# Mutating a minibinder against tRNA pseudouridine synthase A

The target was bacterial tRNA pseudouridine synthase A 1, an enzyme that converts uridine to pseudouridine in tRNA.

Target sequence: MRNICLLIAFDGTDYSGWQKQHHANTIQGEIEARLKRLSVKEISLHGAGRTDAGVHADGMTAHFHTDTRLTCNDFQRALNRMLPGAIRILQVREMADDFHARFAATGKEYHYRLFTGGVIPPQKRLYMLHQEKPIDQEAMQKCLQIIIGTHDFSSFENTGSRDKTRTGGKGAVRTILEARYEQFEEDSWHFVFIGDGFLRNMVRNIVGSILEVGRGKESVEWFEQALKEKDRNAAGPTAPAHGLKLFQVFY

Starting binder, 86 residues: EPPMSWEEFRRLSIDEQRRELREQIKRLPNKNASRFLMNLLDRISDDRREPREGESEEERERRFANLLRLLFRLLLRRHEEEEARR

Predicted starting complex, target first:
Amino acid sequence: MRNICLLIAFDGTDYSGWQKQHHANTIQGEIEARLKRLSVKEISLHGAGRTDAGVHADGMTAHFHTDTRLTCNDFQRALNRMLPGAIRILQVREMADDFHARFAATGKEYHYRLFTGGVIPPQKRLYMLHQEKPIDQEAMQKCLQIIIGTHDFSSFENTGSRDKTRTGGKGAVRTILEARYEQFEEDSWHFVFIGDGFLRNMVRNIVGSILEVGRGKESVEWFEQALKEKDRNAAGPTAPAHGLKLFQVFY
Amino acid sequence: EPPMSWEEFRRLSIDEQRRELREQIKRLPNKNASRFLMNLLDRISDDRREPREGESEEERERRFANLLRLLFRLLLRRHEEEEARR
Repeated sequence: MRNICLLIAFDGTDYSGWQKQHHANTIQGEIEARLKRLSVKEISLHGAGRTDAGVHADGMTAHFHTDTRLTCNDFQRALNRMLPGAIRILQVREMADDFHARFAATGKEYHYRLFTGGVIPPQKRLYMLHQEKPIDQEAMQKCLQIIIGTHDFSSFENTGSRDKTRTGGKGAVRTILEARYEQFEEDSWHFVFIGDGFLRNMVRNIVGSILEVGRGKESVEWFEQALKEKDRNAAGPTAPAHGLKLFQVFY
Repeated sequence: EPPMSWEEFRRLSIDEQRRELREQIKRLPNKNASRFLMNLLDRISDDRREPREGESEEERERRFANLLRLLFRLLLRRHEEEEARR
């Protein structure tokens, strides 16, 4: 039994997230259907994590086991020929038998993209949040500094996101090692978050709160207190899904 | 002097990894980045000693090891960025 790892990019616009769901069009489901055609067997694809509906990825990692004799290059070509244009296999590797895309991951990198010009180009509208009005960048940088380190991020987790009945879980405590906001091209900015793991909706909730501060609706002190409250209702709204992408998974 | 490669780093024991990270962080030319990463290393070392709800000792040690690895990957990225500015 071979252990095959896929590096996957996807446009999440028309998908109900990564994780296969009953009666929903998902990234995992599309890939599993094509793997079944190649192997003539049901194949379980295990991703490094879940992405919300409408969220994109430049570098999702997933693995599966198979007896199929295709080379890694053959897997890549065959899958890309069959998959919708929104999903691309960027790389295929054979891994050690004990590799697991979720459990071997040491962390993830997310980007949340803003377009700050007056008129958003149509080609960017599905991948960037349009933020026309000026933002207080200094205030946002202070918020980003506050979340670096290890914290209980309950205020930025949507209720019922974790399976609280499982033993050995991490609760809502996570470590963010990098949180920054920077320009990456004209009128185009992104937040970058790197951490050991993220709660459901966590990045979008953090961004939503930081944007409330950047827009002048709330203060840096409000943001700091919201984190300490450990209560989702203390924090700001969830930022739109389309600005978020999973950039890479670290191993 | 180039930093240790990822492959070399991952073969070190946990204690060696922590020591190597500390030495490499001190060598960063950008002293703001060096202070930032040193503070992170101190925080994850403190976090190692704090049990989380439902976490076994083995899971806690794995979490610490994963954080050291992630921090080293960030160190390598910053080193590459510093070299690119030269």

The site lay mainly on β-strands, where the target's nonpolar L177, I194 and F250 sat among polar and charged residues such as T175, E109, E178 and R180. The binder faced it with helices 3 and 4 and the loop between them.

Every structure and binding outcome here came from prediction, and nothing was measured. Each design added mutations to the template, the best binder so far, and was compared with it. Mutated positions always belong to the binder.

## R69W/L74E

In helix 4, R69 rested on target T106, and L74 on target L177 and I194. The pair was predicted to destabilize the complex severely, and no reliable pose emerged. Placing a carboxylate against nonpolar side chains was probably costly, though the bulky tryptophan may have contributed.

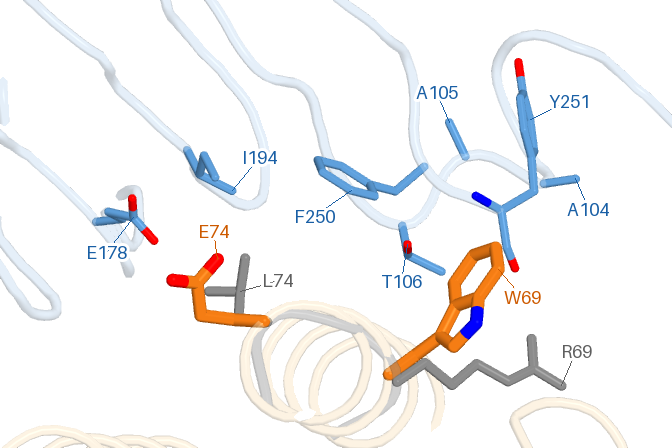
L74E/R69W laid onto the template's pose near target T106, I194 and F250, with old side chains gray, new ones orange and target residues blue. In every panel, a dashed line is a polar contact in that particular model; the text goes by what most predictions agree on, which may be fewer bonds.

## R73F/R78Y

R73 lay against target F250, while R78 had no lasting contact. With both made aromatic, the complex was predicted to be less stable. The binder's placement became uncertain, so contacts could not explain the loss.

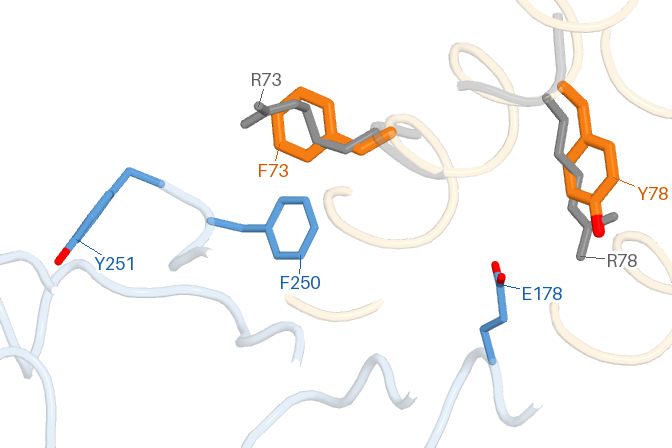
R73F/R78Y beside target E178, F250 and Y251.

## E59D/R77D

E59 touched target G168, and R77 formed a salt bridge with target E109, close to the target's like-charged R180. Strong destabilization was predicted, with no well-defined pose. Reversing the charge at 77 plausibly turned attraction to E109 into repulsion.

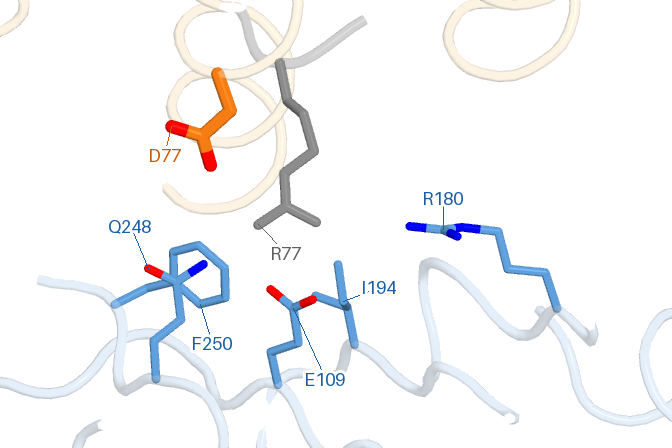
R77D near target E109, R180 and F250.

## R52P/L70F

The loop residue R52 hydrogen-bonded to the backbone of target V173. L70 sat centrally, against target G107, L177, I194, G195 and F250. These mutations were predicted to destabilize the complex greatly, and the model could not place the binder reliably. Proline lacks arginine's hydrogen-bond donors, and phenylalanine may have overfilled the leucine's space.

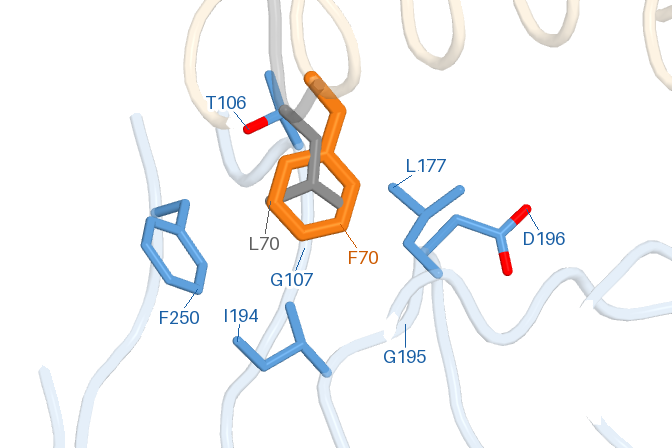
L70F among target G107, L177, I194 and F250.

## I44S/R73A

I44 in helix 3 only grazed target L177, and R73 leaned on target F250. The prediction was a destabilized complex. A73 still reached F250, but S44 made no stable contact. Binder R43 lost its hydrogen bond to the backbone of target I148, and binder L67 left target T175 and D196. The smaller side chains may have let the helices shift.

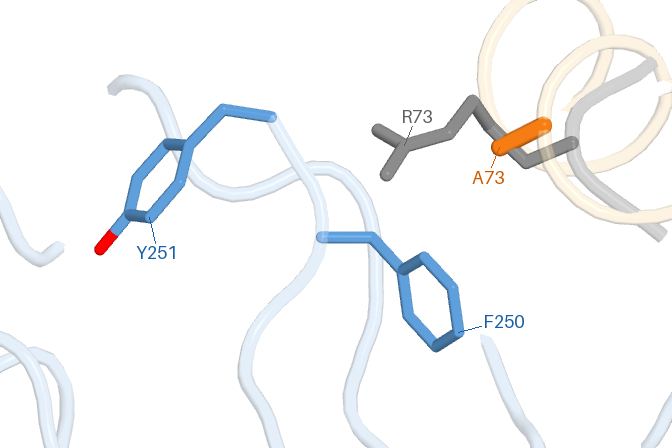
R73A beside target F250 and Y251.

## L40F/R73K

L40 in helix 3 touched target L177, while R73 met target F250. This design, too, was predicted to destabilize the complex. F40 spread onto target G149 and T175, and K73 hydrogen-bonded to the backbone of target Y251, but binder R43 again lost its bond. The ring may have nudged helix 3 aside.

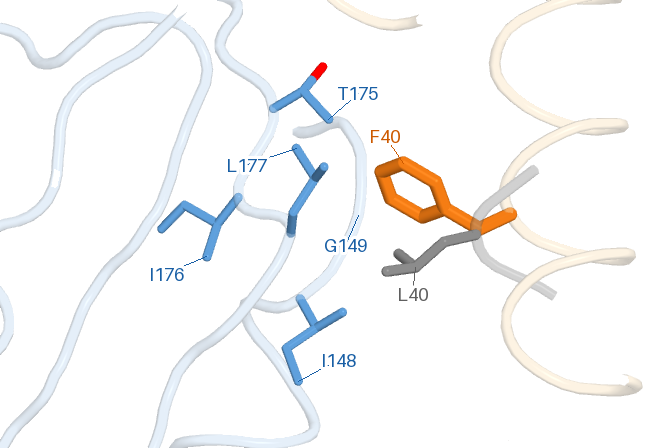
L40F near target I148, G149, T175 and L177.

## W6L/L70W

W6 in helix 1 brushed target Y251, and L70 occupied the middle of the site. A large loss of stability was predicted, without a trustworthy pose. Tryptophan, like phenylalanine, was probably too large at 70, although removing W6 could also have disturbed the binder's fold.

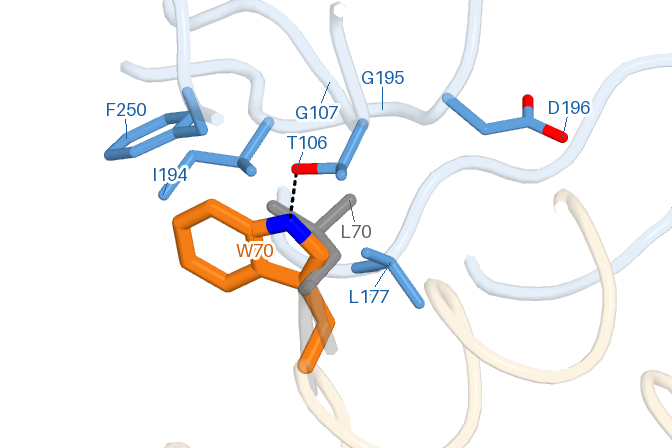
L70W among target G107, L177, I194 and F250.

## F36E/L71M

F36 in helix 3 lay on target I148, and L71 in helix 4 skimmed target L177. Together the mutations were predicted to stabilize the complex, and this design became the template. E36 had no lasting contact and M71 remained marginal. The gains came elsewhere: binder L74 reached target E178 and F250, and binder R77 added a salt bridge to E178. Helix 4 may have settled more closely, but neither mutation could be credited alone.

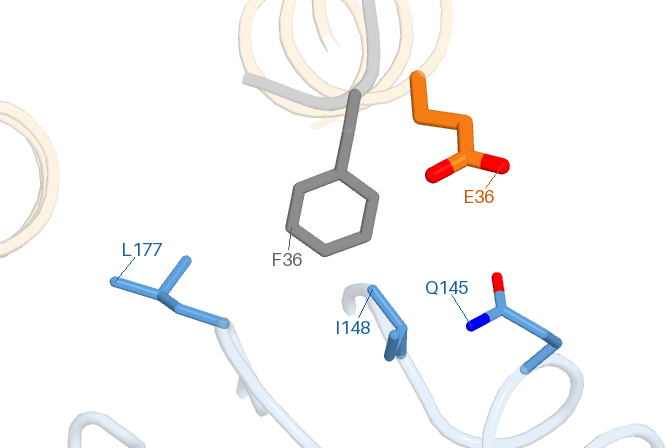
F36E near target Q145, I148 and L177.

## R43M/M71N

R43 donated its hydrogen bond to the backbone of target I148, while M71 lightly touched target L177. Changing both was predicted to destabilize the complex. M43 lay against target G149 and T175, N71 stayed marginal, and binder L74 lost target F250. The missing hydrogen bond and asparagine's poor helix propensity were both plausible causes.

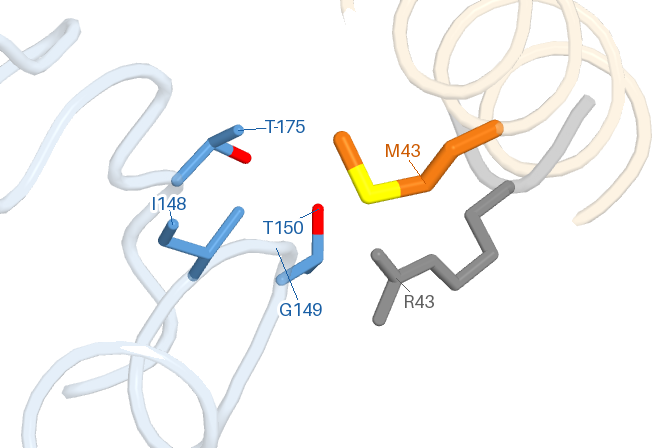
R43M near target I148, G149 and T175.

## R62L/R77Q

R62 grazed target F103, and R77 bridged target E109 and E178. Predicted stability fell. Neither new side chain kept a regular contact. Binder R78 paired with E178 instead, which apparently did not make up for removing the charge at 77.

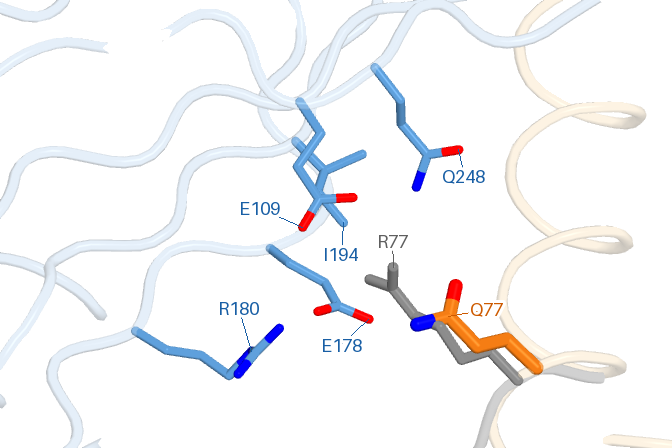
R77Q near target E109, E178 and R180.

## L74F/R77A

L74 nestled against target L177, E178, I194 and F250, beside the salt bridges of R77. The mutations were predicted to destabilize the complex sharply, leaving the pose unresolved. Alanine could not pair with the glutamates, and a ring at 74 may have crowded the surface.

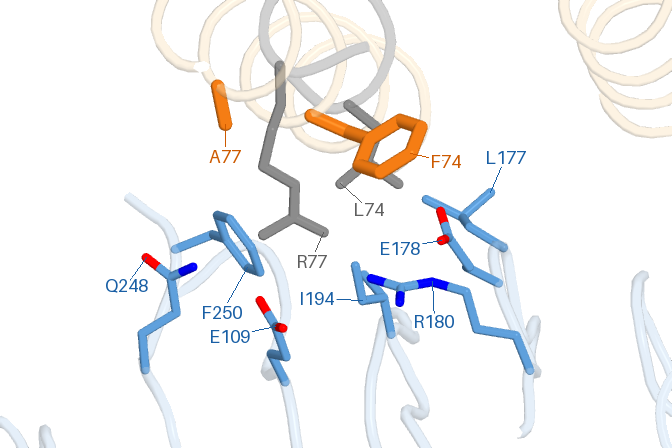
L74F/R77A near target E109, L177, E178, I194 and F250.

## L70A/M71Q

L70 covered target L177, I194, G195 and F250, with M71 at the edge of L177. Here the predicted destabilization was large, and no dependable pose was found. Alanine probably left a hollow at 70. Taken with the aromatic variants, this suggested a need for a medium-sized side chain, though each had a companion mutation.

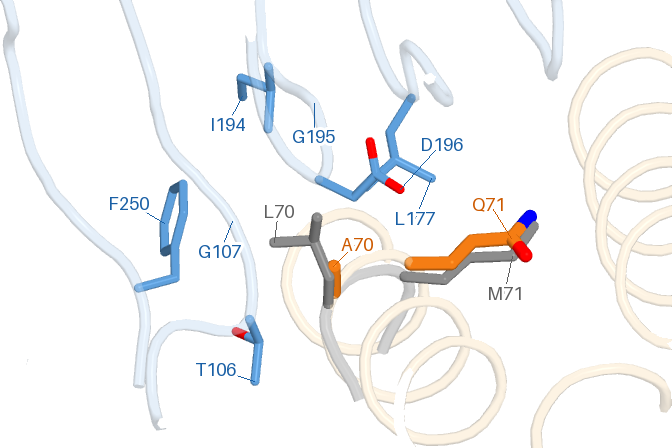
L70A/M71Q near target L177, I194, G195 and F250.

## G54Y/N66L

G54 in the loop lay loosely by target G168 and G169, and N66 touched target T106. The complex was predicted to lose stability. Y54 reached target K170 and L66 kept T106, but binder R43 lost its hydrogen bond and binder R77 its bridge to target E178. Replacing a flexible glycine may have strained the loop.

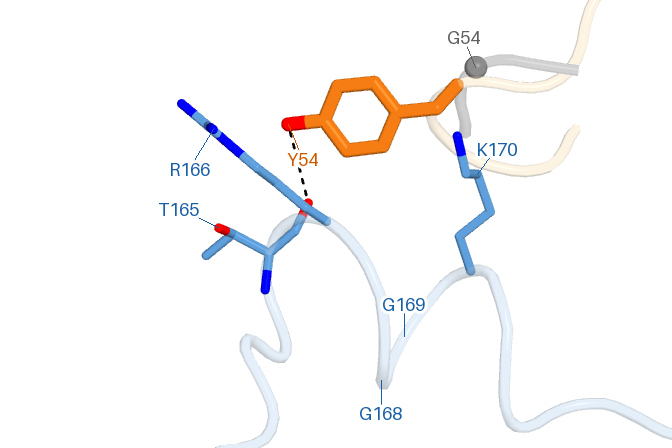
G54Y beside target G168, G169 and K170.

## E53Q/R77L

E53 skirted the target loop from T167 to G169, while R77 paired with target E109 and E178. Destabilization was predicted for this combination. Q53 only brushed G169, L77 only brushed target F250, and binder R43 lost its bond. Binder R78 again took up E178, but the result fitted a preference for positive charge at 77.

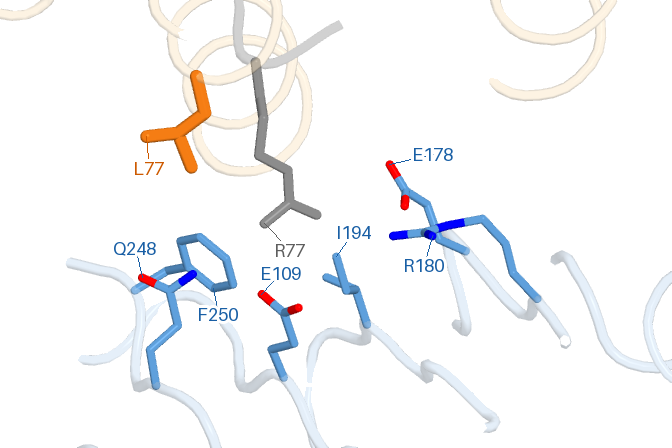
R77L near target E109, E178 and F250.

## Q24E/R73K

Q24 in helix 2 had no regular target contact, and R73 now only grazed target F250 and Y251. The predicted stability was essentially unchanged, and the template was kept. E24 stayed clear, while K73 hydrogen-bonded to the backbone of Y251. Lysine thus seemed tolerable, pointing to L40F as the likelier liability in the earlier pairing.

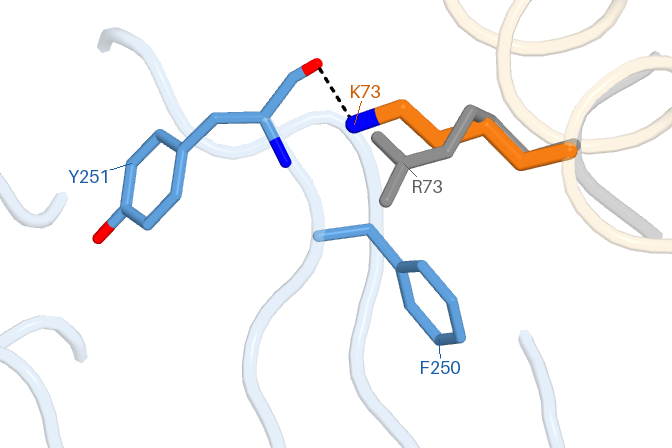
R73K beside target F250 and Y251.

## L67H/L74I

L67 rested on target T175 and D196, and L74 on target L177, E178, I194 and F250. This pair was predicted to stabilize the complex greatly and became the template. H67 kept the leucine's contacts, reached L177 and hydrogen-bonded to D196. I74 held L177, E178 and I194 but released F250, and binder D47 gained a hydrogen bond to target T150. Histidine plausibly suited its polar neighbors better than leucine, while isoleucine preserved aliphatic packing. Their separate shares were unknown.

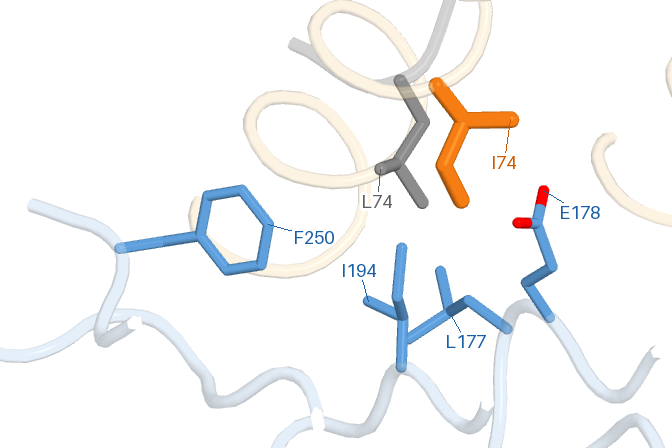
L74I among target L177, E178, I194 and F250.

## What the target wants from a binder

The best design carried F36E/L67H/L71M/L74I and was predicted, with a confident interface, to form a far more stable complex than the starting binder.

Final binder: EPPMSWEEFRRLSIDEQRRELREQIKRLPNKNASRELMNLLDRISDDRREPREGESEEERERRFANHLRLMFRILLRRHEEEEARR

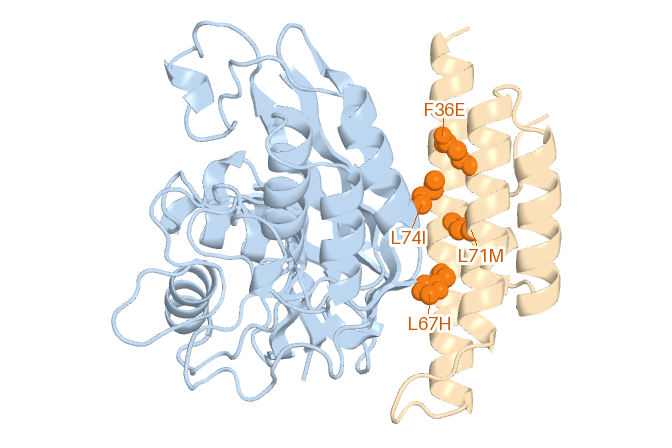
The final complex, with the target pale blue, the binder pale orange and side chains that differ from the start as orange spheres.

Because mutations came in pairs, preferences at single positions remain inferences. The predictions favored medium-sized aliphatic side chains at the center of helix 4: L70 against target G107, L177 and F250, and I74 against L177 and I194. Binder L40 also covered L177 from helix 3.

Around this core they favored polar partners. Binder H67 hydrogen-bonded to target D196, D47 to target T150, and R52 to target T175 and the backbone of V173. Binder R77 and R78 formed salt bridges with target E109 and E178, respectively. Position 73 appeared to accept arginine or lysine.

The predictions argued against aromatic rings at binder positions 40, 70 and 74, alanine at 70, an acid at 74, and loss of the positive charge at 77. New contacts alone were a poor guide, since several designs gained them, lost polar interactions elsewhere and were predicted to be less stable.